Designing a nanobody against an Ada metal-binding domain protein

A lone tyrosine, set in a loop just past a helix, is the most distinctive residue of the site considered here. Around it lie aliphatic side chains and several arginines. The target is an Ada DNA repair metal-binding domain-containing protein, possibly just one domain of it, and the binder is a nanobody. However plausible they look, all structures and binding effects below are predictions, not measurements.

Target sequence: MFNHLTAPTPPDFALRVLHRAGIPADRYDTYVSLPTAAGPLLVATGHGSVTAAVLRRGTPSLDAFETGHRDRTGRSAIRAVRPGIPGLTTAVRTGRARHLPVRLDTVSAVQADILTAVRAVPPGQLRPVGWILSETHRSGISGDDVRAALLHNPASVLIPTHRVTDDLGVPLDTECPGDAAELLRRDEGIDTAEALTLARDGTRFIGSDTTRIFCLPTCAHARRITGPHRVPFGDPADARTAGYRPCKVCRPIAA

Starting nanobody: EVQLVESGGGLVQPGGSLRLSCAASGFTFSTSLMAWFRQAPGKEREGVSGIMVSTGRTYYADSVKGRFTISSDNAKNTVYLQMNSLRPEDTAVYYCARFETERDGGGWRLKDIYWGKGTLVTVSS

Predicted starting complex, target first:
């Protein structure tokens, strides 16, 4: 007899009710809860794109998340069993979400451009505000515009604001609640204590005395430099004068 | 003002039955899409059953199909959930819900979901 009724949650019950009522699926978003190092992430999708991502710990209830989503986007979010787009679960798990379609139409055009640049920061690495400004490829914006965009991120975790620092390498405030940004950084192998030590020492770049290339400290190339061959720099002019050139991968100059 | 008031919860032994009621006011009941959801301790809220009042069309989660019956009484603005053959895993707070829809330039859309306060059902010996 088959009686191990681990009662499976019926998939998409609310969606089946809406379908039977004649409400087309393209009239609402669906959301799922996916695990992260900072706790569950509520991810909403609609029309083939991510429309929101909010850490569960940053909202008092699922009802509050749903209300906030309706107020911000004009669309109801309905709990679903399965993610609404392919690759979402893997992107959240790996921190590699740059390829996901994400809608940024609820923030300003300036903020959308900045957040798009933030999406280019790889997992396990940090980038300073100056790097984000350069990667935004937009004139007339400042570090204050970047800082504001980090606080208005509609797709937490998927747009990795926790990977952005000031120009000394100190992580900036983000939309992430409490210590969530630090938990995410730790899970990705970012050593925040080391970043703070470098910032205190005025070290903004690490050069290799073997290759004469200087990098941002968390660049994969910089991590491979062995201790005797690591050369700290605070000013890119000093690195240039010493005969070093900027890494083509992390592009530290606009930093 | 939309009001949904559940009643009929309580303690019942496995195999027993309960009938939940949801008294509705503050909206047009006869054209409403009404549903029951439940939330067990430590778990996410899940759908149980739904009814389109105007047509009598009903919907059930697979876990309750054949055991639970949703119905409505238009004269009393009330939705019922008859729960038979209850199991310990049916223990939860049961919520009545109303799905509010509206027309816009593109047809029908979900505007909001209204929730009652819930009624506790405990299935235990």
């Amino acid at each position: 007899m088959f009686n191990h009724l681990t009662a499976p949650t019926p998939p998409d019950f609310a969606l089946r009710v809406l379908h039977r009522a004649g409400i087309p699926a393209d009239r609402y978003d669906t959301y799922v809860s996916l695990p992260t190092a900072a706790g569950p992430l509520l991810v909403a999708t609609g029309h083939g794109s991510v429309t929101a991502a909010v850490l569960r710990r940053g909202t008092p209830s699922l009802d509050a998340f749903e209300t906030g989503h309706r107020d911000r986007t004009g669309r109801s979010a309905i709990r679903a069993v399965r993610p609404g787009i392919p690759g979402l679960t893997t992107a959240v798990r790996t921190g590699r979400a740059r390829h996901l379609p994400v809608r940024l139409d609820t923030v300003s055009a300036v903020q959308a451009d900045i957040l798009t640049a933030v999406r280019a920061v790889p997992p396990g690495q940090l980038r300073p505000v100056g790097w984000i400004l350069s990667e935004t490829h937009r004139s007339g914006i400042s570090g204050d515009d970047v800082r504001a965009a980090l606080l208005h991120n509609p797709a937490s975790v998927l747009i990795p604001t926790h990977r952005v620092t000031d120009d000394l390498g100190v992580p900036l405030d983000t939309e992430c609640p409490g210590d969530a940004a630090e938990l995410l950084r730790r899970d990705e192998g970012i050593d925040t204590a080391e970043a703070l030590t470098l910032a205190r020492d005025g070290t903004r770049f690490i050069g290799s005395d073997t290759t004469r290339i200087f990098c941002l400290p968390t660049c994969a190339h910089a991590r491979r430099i062995t201790g005797p061959h690591r050369v700290p720099f605070g000013d890119p002019a000093d690195a240039r004068t010493a005969g070093y050139r900027p890494c083509k991968v992390c592009r530290p100059i606009a930093a | 003002e939309v009001q949904l008031v559940e009643s009929g919860g309580g303690l019942v032994q496995p195999g027993g039955s309960l009938r939940l009621s949801c008294a509705a006011s503050g909206f047009t009941f006869s054209t409403s899409l009404m549903a029951w959801f439940r939330q067990a301790p430590g778990k996410e809220r899940e759908g149980v059953s739904g009814i389109m009042v105007s047509t009598g069309r009903t919907y059930y989660a697979d876990s309750v199909k054949g055991r639970f019956t949703i119905s409505s009484d238009n004269a009393k603005n009330t939705v019922y959930l008859q729960m038979n053959s209850l199991r310990p895993e049916d223990t939860a707070v049961y919520y009545c819900a109303r799905f509010e829809t509206e027309r816009d330039g593109g047809g029908w859309r979900l505007k909001d979901i209204y929730w009652g306060k819930g009624t506790l059902v405990t299935v235990s010996s």

Residues are numbered sequentially along each chain, not by an antibody scheme, and substitutions are always in the binder. The starting design cannot be placed on the target with confidence.

1. W108R/L110F, both in CDR3, ranks far better than the start and becomes the best design so far. The nanobody now has a credible pose. Its R108 rests against target I23, while F110 sits among target L18, Y28, S76 and I78 and hydrogen-bonds to S76 through its backbone. A phenyl ring plausibly suits this largely hydrophobic patch, although the two substitutions share the credit.

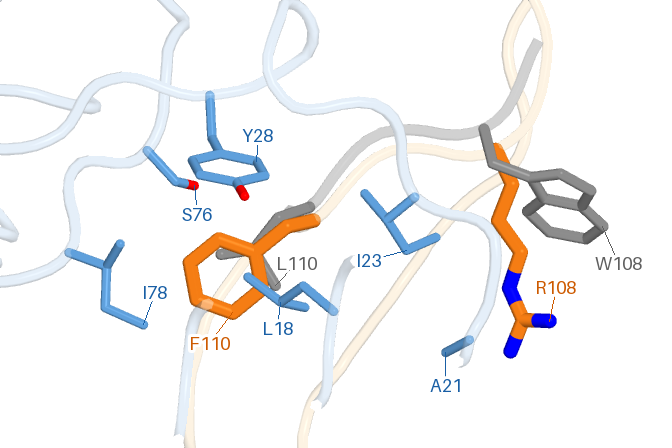
L110F and W108R near target L18, I23, Y28 and I78, with old side chains in gray, new ones in orange and target residues in blue. Throughout, dashed lines are the polar contacts of just the one model drawn; the text counts only contacts that most of the models share.

2. G106R/G107N, also in CDR3, ranks worse and is dropped. The backbone hydrogen bond from G106 to target R27 disappears, and R106 finds no lasting partner. N107 meets target P24, where the glycine only grazed R27, but binder R108 loses its hold on target I23. The loop may need glycine's flexibility here.

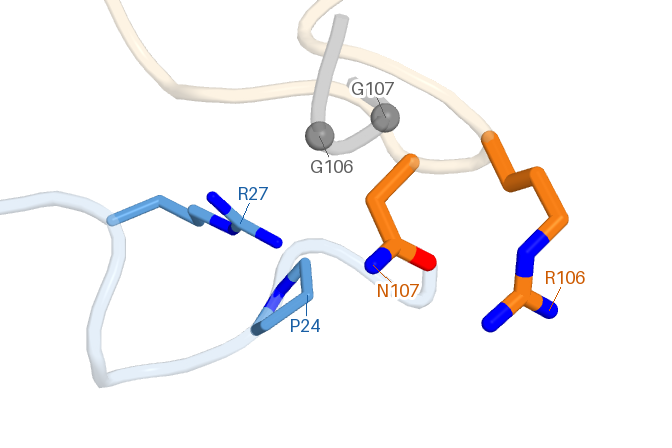
G106R and G107N with target P24 and R27.

3. R109Y/K111I is predicted to destabilize the complex severely, and no reliable pose remains. Binder R109 had lain against target R27, despite their like charges, and hydrogen-bonded to the backbone of target G74. K111 had bonded to target S76 through its backbone, which isoleucine could in principle also do. Losing the arginine or crowding the loop with a branched residue might be responsible. Neither substitution is kept.

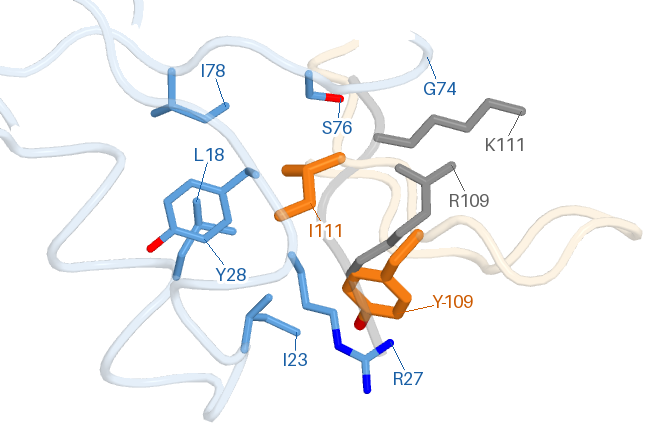
R109Y and K111I with target R27, G74, S76 and nearby residues.

4. With R57Y/F110S, the design ranks far worse and can no longer be placed convincingly. R57, in CDR2, had only brushed target R20, whereas F110 had filled the patch around target L18 and Y28. A small, polar serine would leave that surface uncovered, making it the likelier cause.

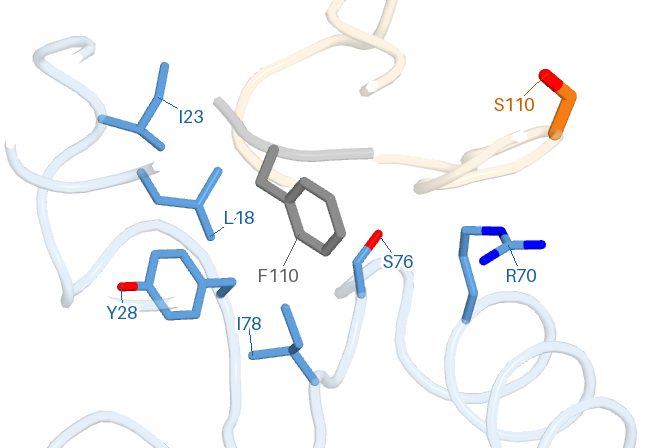
F110S near target L18, Y28 and I78, with the variant laid onto the earlier design's pose.

5. M52Y/F110I also ranks far worse, with no dependable pose. M52, in CDR2, had rested on target A21, where tyrosine may be too bulky. Isoleucine keeps position 110 hydrophobic but replaces a flat ring with a shorter, branched shape. Either could spoil the fit, and W108R/L110F remains the best design so far.

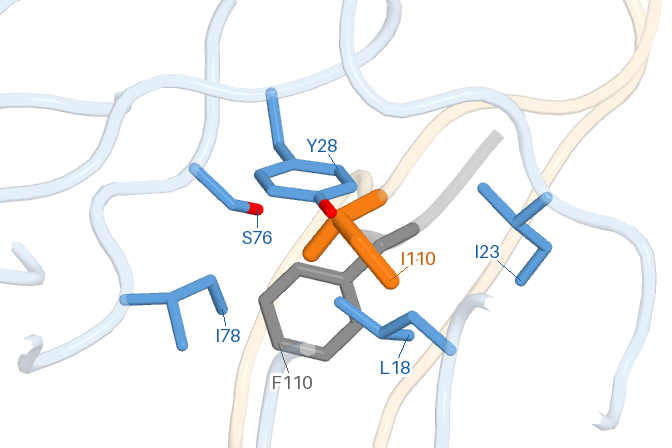
F110I with target L18, I23, Y28, S76 and I78.

6. L33G/G107A is predicted to destabilize the complex greatly and is discarded, its pose now uncertain. L33, in CDR1, had covered target V17 and A21 on the helix, and glycine has no side chain to do so. That loss seems the larger one, since G107 hardly reached target R27, but alanine could also restrict the loop.

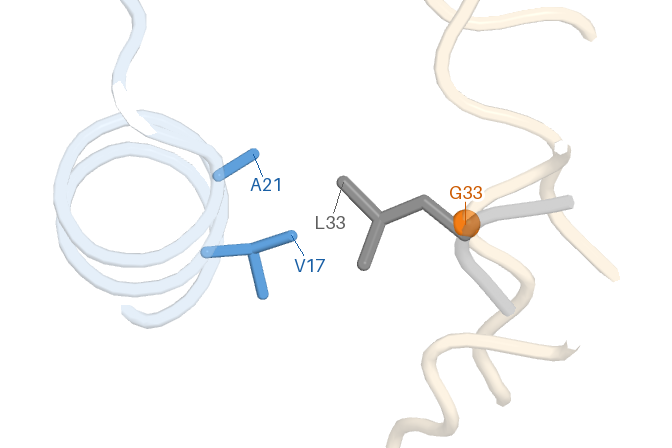
L33G with target V17 and A21.

7. M52D/T101I ranks better and is carried forward. In CDR3, I101 contacts target I23 as the threonine did, but offers a wholly nonpolar surface to a nonpolar partner. D52 only skims target A21, while binder R108 gains hydrogen bonds to the backbone of target A21 and G22. A better match at I23 or more room near A21 could explain the gain, and this variant cannot separate them.

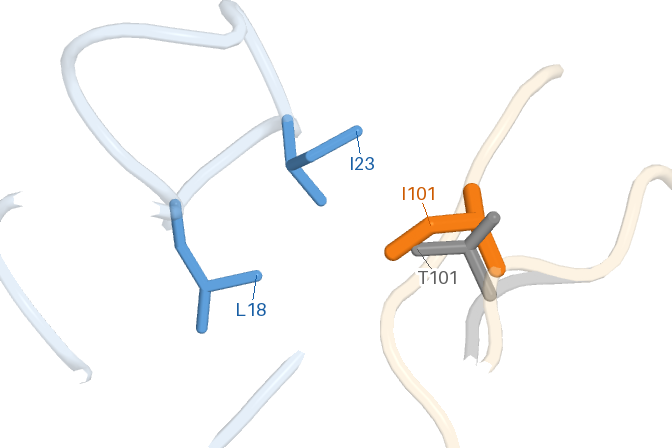
T101I with target L18 and I23.

8. On its own, D112R in CDR3 is predicted to stabilize the complex, giving a new best design so far. This is surprising, because a salt bridge to target R70 gives way to contact between like charges. Binder K111 gains a backbone hydrogen bond to R70, but binder R45 loses its salt bridge to target D63, and R108 its bond to target G22. The contacts do not clearly explain the improvement.

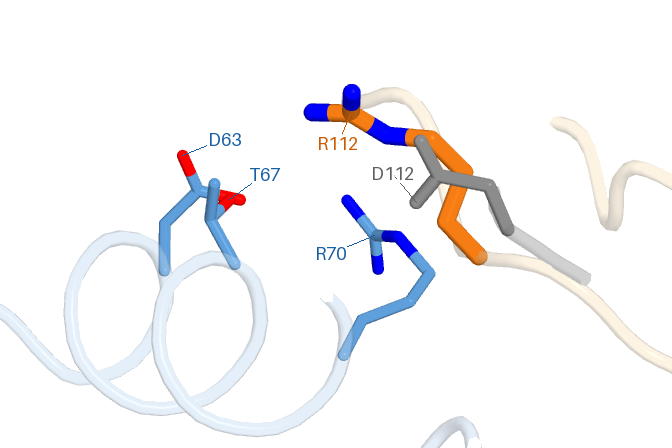
D112R with target D63, T67 and R70.

9. F110L ranks far worse and is not kept. Leucine touches the same target residues as phenylalanine and preserves the bond to S76, and binder R112 even adds a backbone bond to that serine. Yet contacts along the helix vanish: binder L33 leaves target A21, F37 leaves F13, and F99 leaves V17. This single substitution shows that phenylalanine itself matters, perhaps because its ring seats the whole nanobody against the helix.

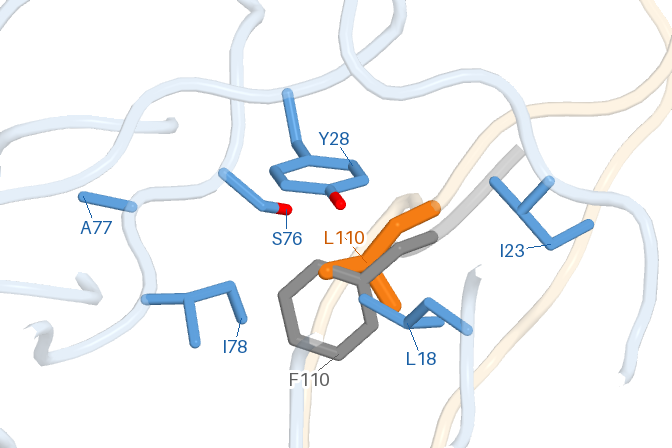
F110L with target L18, Y28, S76, I78 and their neighbours.

10. Y59W/F110V is predicted to destabilize the complex strongly. In CDR2, W59 keeps the tyrosine's contacts with target F13 and V17 but loses R20. V110 still reaches target L18, Y28 and I78, but retains only the backbone bond at S76. A new backbone bond from binder R108 to target R27 does not compensate. Valine probably underfills the patch, though tryptophan may add to the cost.

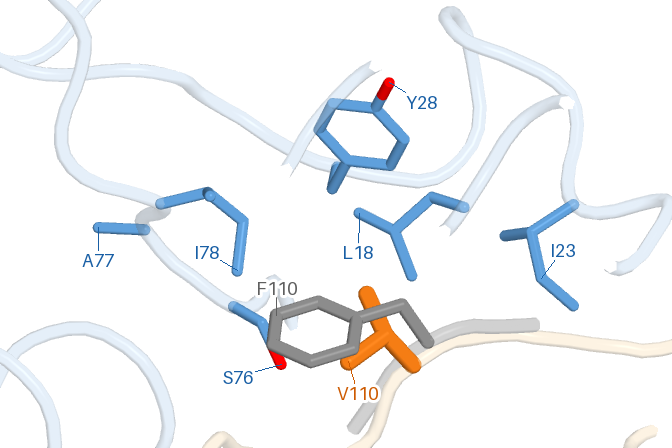
F110V with target L18, Y28, S76, I78 and surrounding residues.

11. K111L ranks about the same, so lysine stays. The pose shifts: L111 leaves target R70 for the patch of L18, Y28 and I78, keeps its bond to S76, and forms a backbone-to-backbone hydrogen bond with target R27. Binder E44 trades its salt bridge with target R79 for one with R56 and also engages target L62. Meanwhile, binder F99 loses target A14, and D104 loses its salt bridge to R27. Gains and losses appear to cancel.

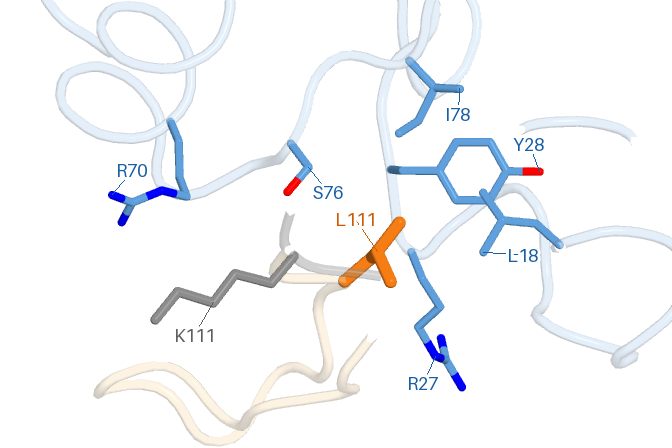
K111L with target L18, R27, Y28, R70, S76 and I78.

12. R112Q leaves the ranking essentially unchanged and is not adopted. Glutamine lies against target R70 as arginine did, without the like-charge pairing. Positive charge therefore seems unnecessary here. The earlier gain may have come from a longer side chain, or from removing an acid near target D63.

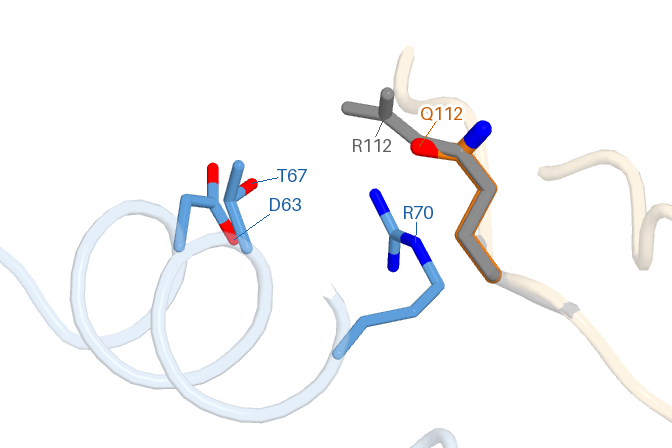
R112Q with target D63, T67 and R70.

13. The pair L33D/F110Y ranks far worse. D33 loses target V17 and scarcely reaches A21, bringing a charge to a nonpolar helix face. Y110 loses target Y28 and the backbone bond to S76, suggesting that its hydroxyl is hard to accommodate. Binder Y60 also gives up its backbone bond to target R16, and R108 slips off target I23. Either substitution could be to blame.

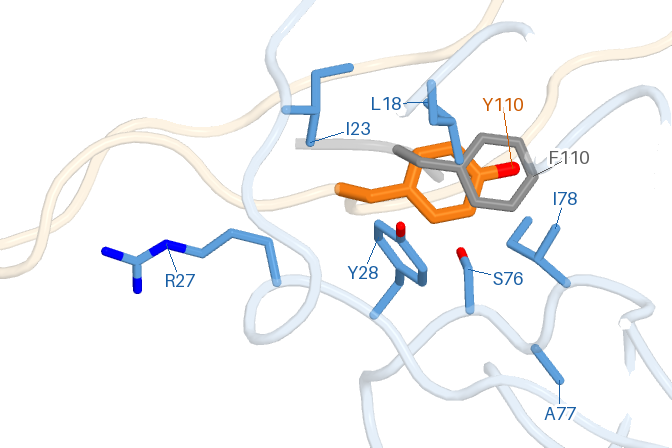
F110Y with target L18, Y28, S76, I78 and adjacent residues.

14. R112T/I113E is predicted to destabilize the complex markedly. The short threonine makes only glancing contact with target E66 and R70. Binder I113 had lain against target I78, and glutamate abandons that hydrophobic contact while placing a negative charge near E66. The bond from binder Y60 to target R16 goes too. Repulsion and poorer packing are both reasonable explanations.

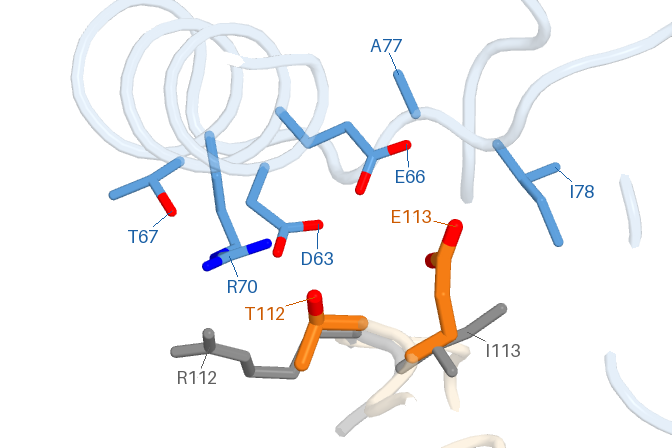
R112T and I113E with target E66, R70, I78 and nearby residues.

15. With D52W/F99L, the design ranks far worse. F99, in CDR3, had spanned target A14, V17 and L18, but leucine reaches only L18. W52 presses on target A21, while binder L33 loses that residue and F37 loses target F13. The smaller leucine may leave a gap along the helix, or the large indole may push the nanobody away.

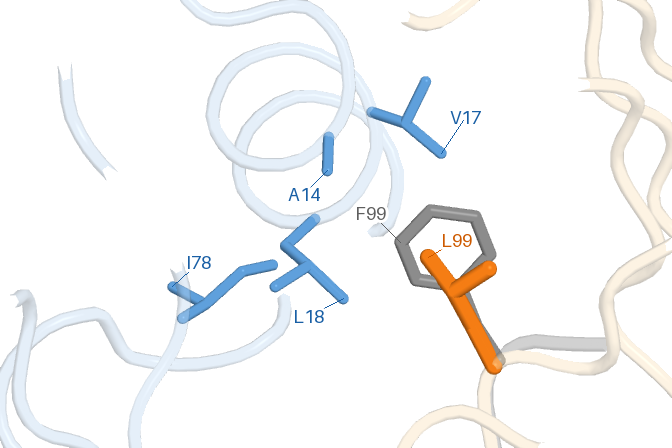
F99L with target A14, V17, L18 and I78.

16. L33I ranks about level with the best design so far, and leucine is retained. Isoleucine touches target V17 and A21 more lightly, at no evident cost. This position seems to tolerate a change of shape when size and hydrophobicity are preserved.

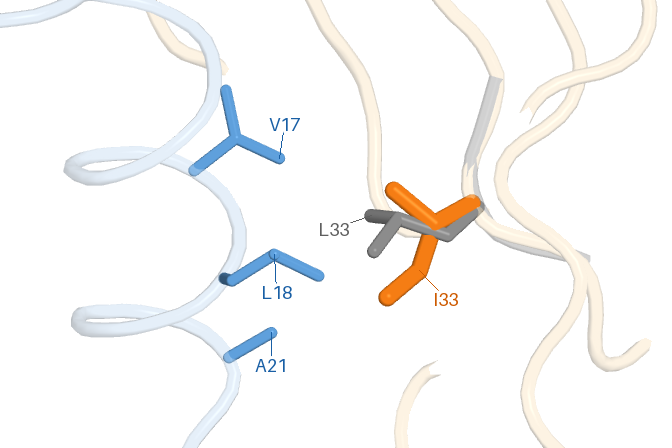
L33I with target V17, L18 and A21.

The best design overall is variant 8, which combines M52D, T101I, W108R, L110F and D112R. It ranks far better than the start, and its interface is predicted with confidence.

Final nanobody: EVQLVESGGGLVQPGGSLRLSCAASGFTFSTSLMAWFRQAPGKEREGVSGIDVSTGRTYYADSVKGRFTISSDNAKNTVYLQMNSLRPEDTAVYYCARFEIERDGGGRRFKRIYWGKGTLVTVSS

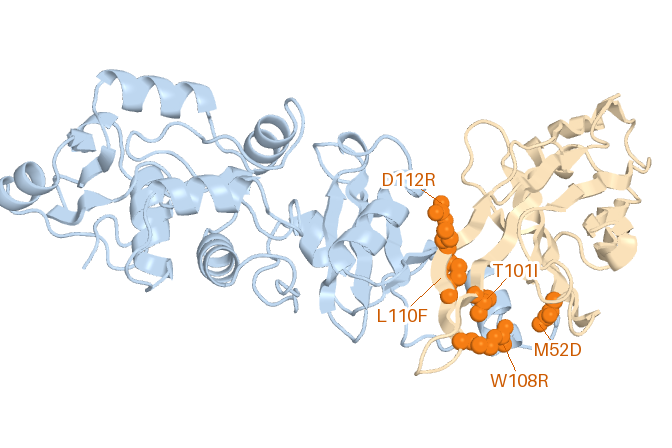
The whole final complex, with the target in pale blue, the binder in pale orange and side chains that differ from the start as orange spheres.

The predictions favor a binder that covers two adjoining hydrophobic surfaces. The patch formed by target L18, Y28 and I78 prefers phenylalanine at binder position 110, with I113 beside it on I78. The helix face from target F13 to A21 takes aromatic side chains at binder 37, 59 and 99, and leucine or isoleucine at 33. Binder I101 and R108 cover target I23.

Polar contacts surround this core in the model. The backbones of binder 110 and 111 bond to target S76, and that of Y60 to target R16, while binder E44 and D104 pair with target R79 and R27. At 112, arginine or glutamine is favored over aspartate, despite the salt bridge aspartate can make.

The clearest thing to avoid is replacing F110, even with leucine. On the weaker evidence of paired substitutions, the predictions also discourage glycine or an acid at 33, large rings at 52, a smaller residue at 99, an acid at 113, and disturbing the glycines at 106 and 107 or the arginine at 109.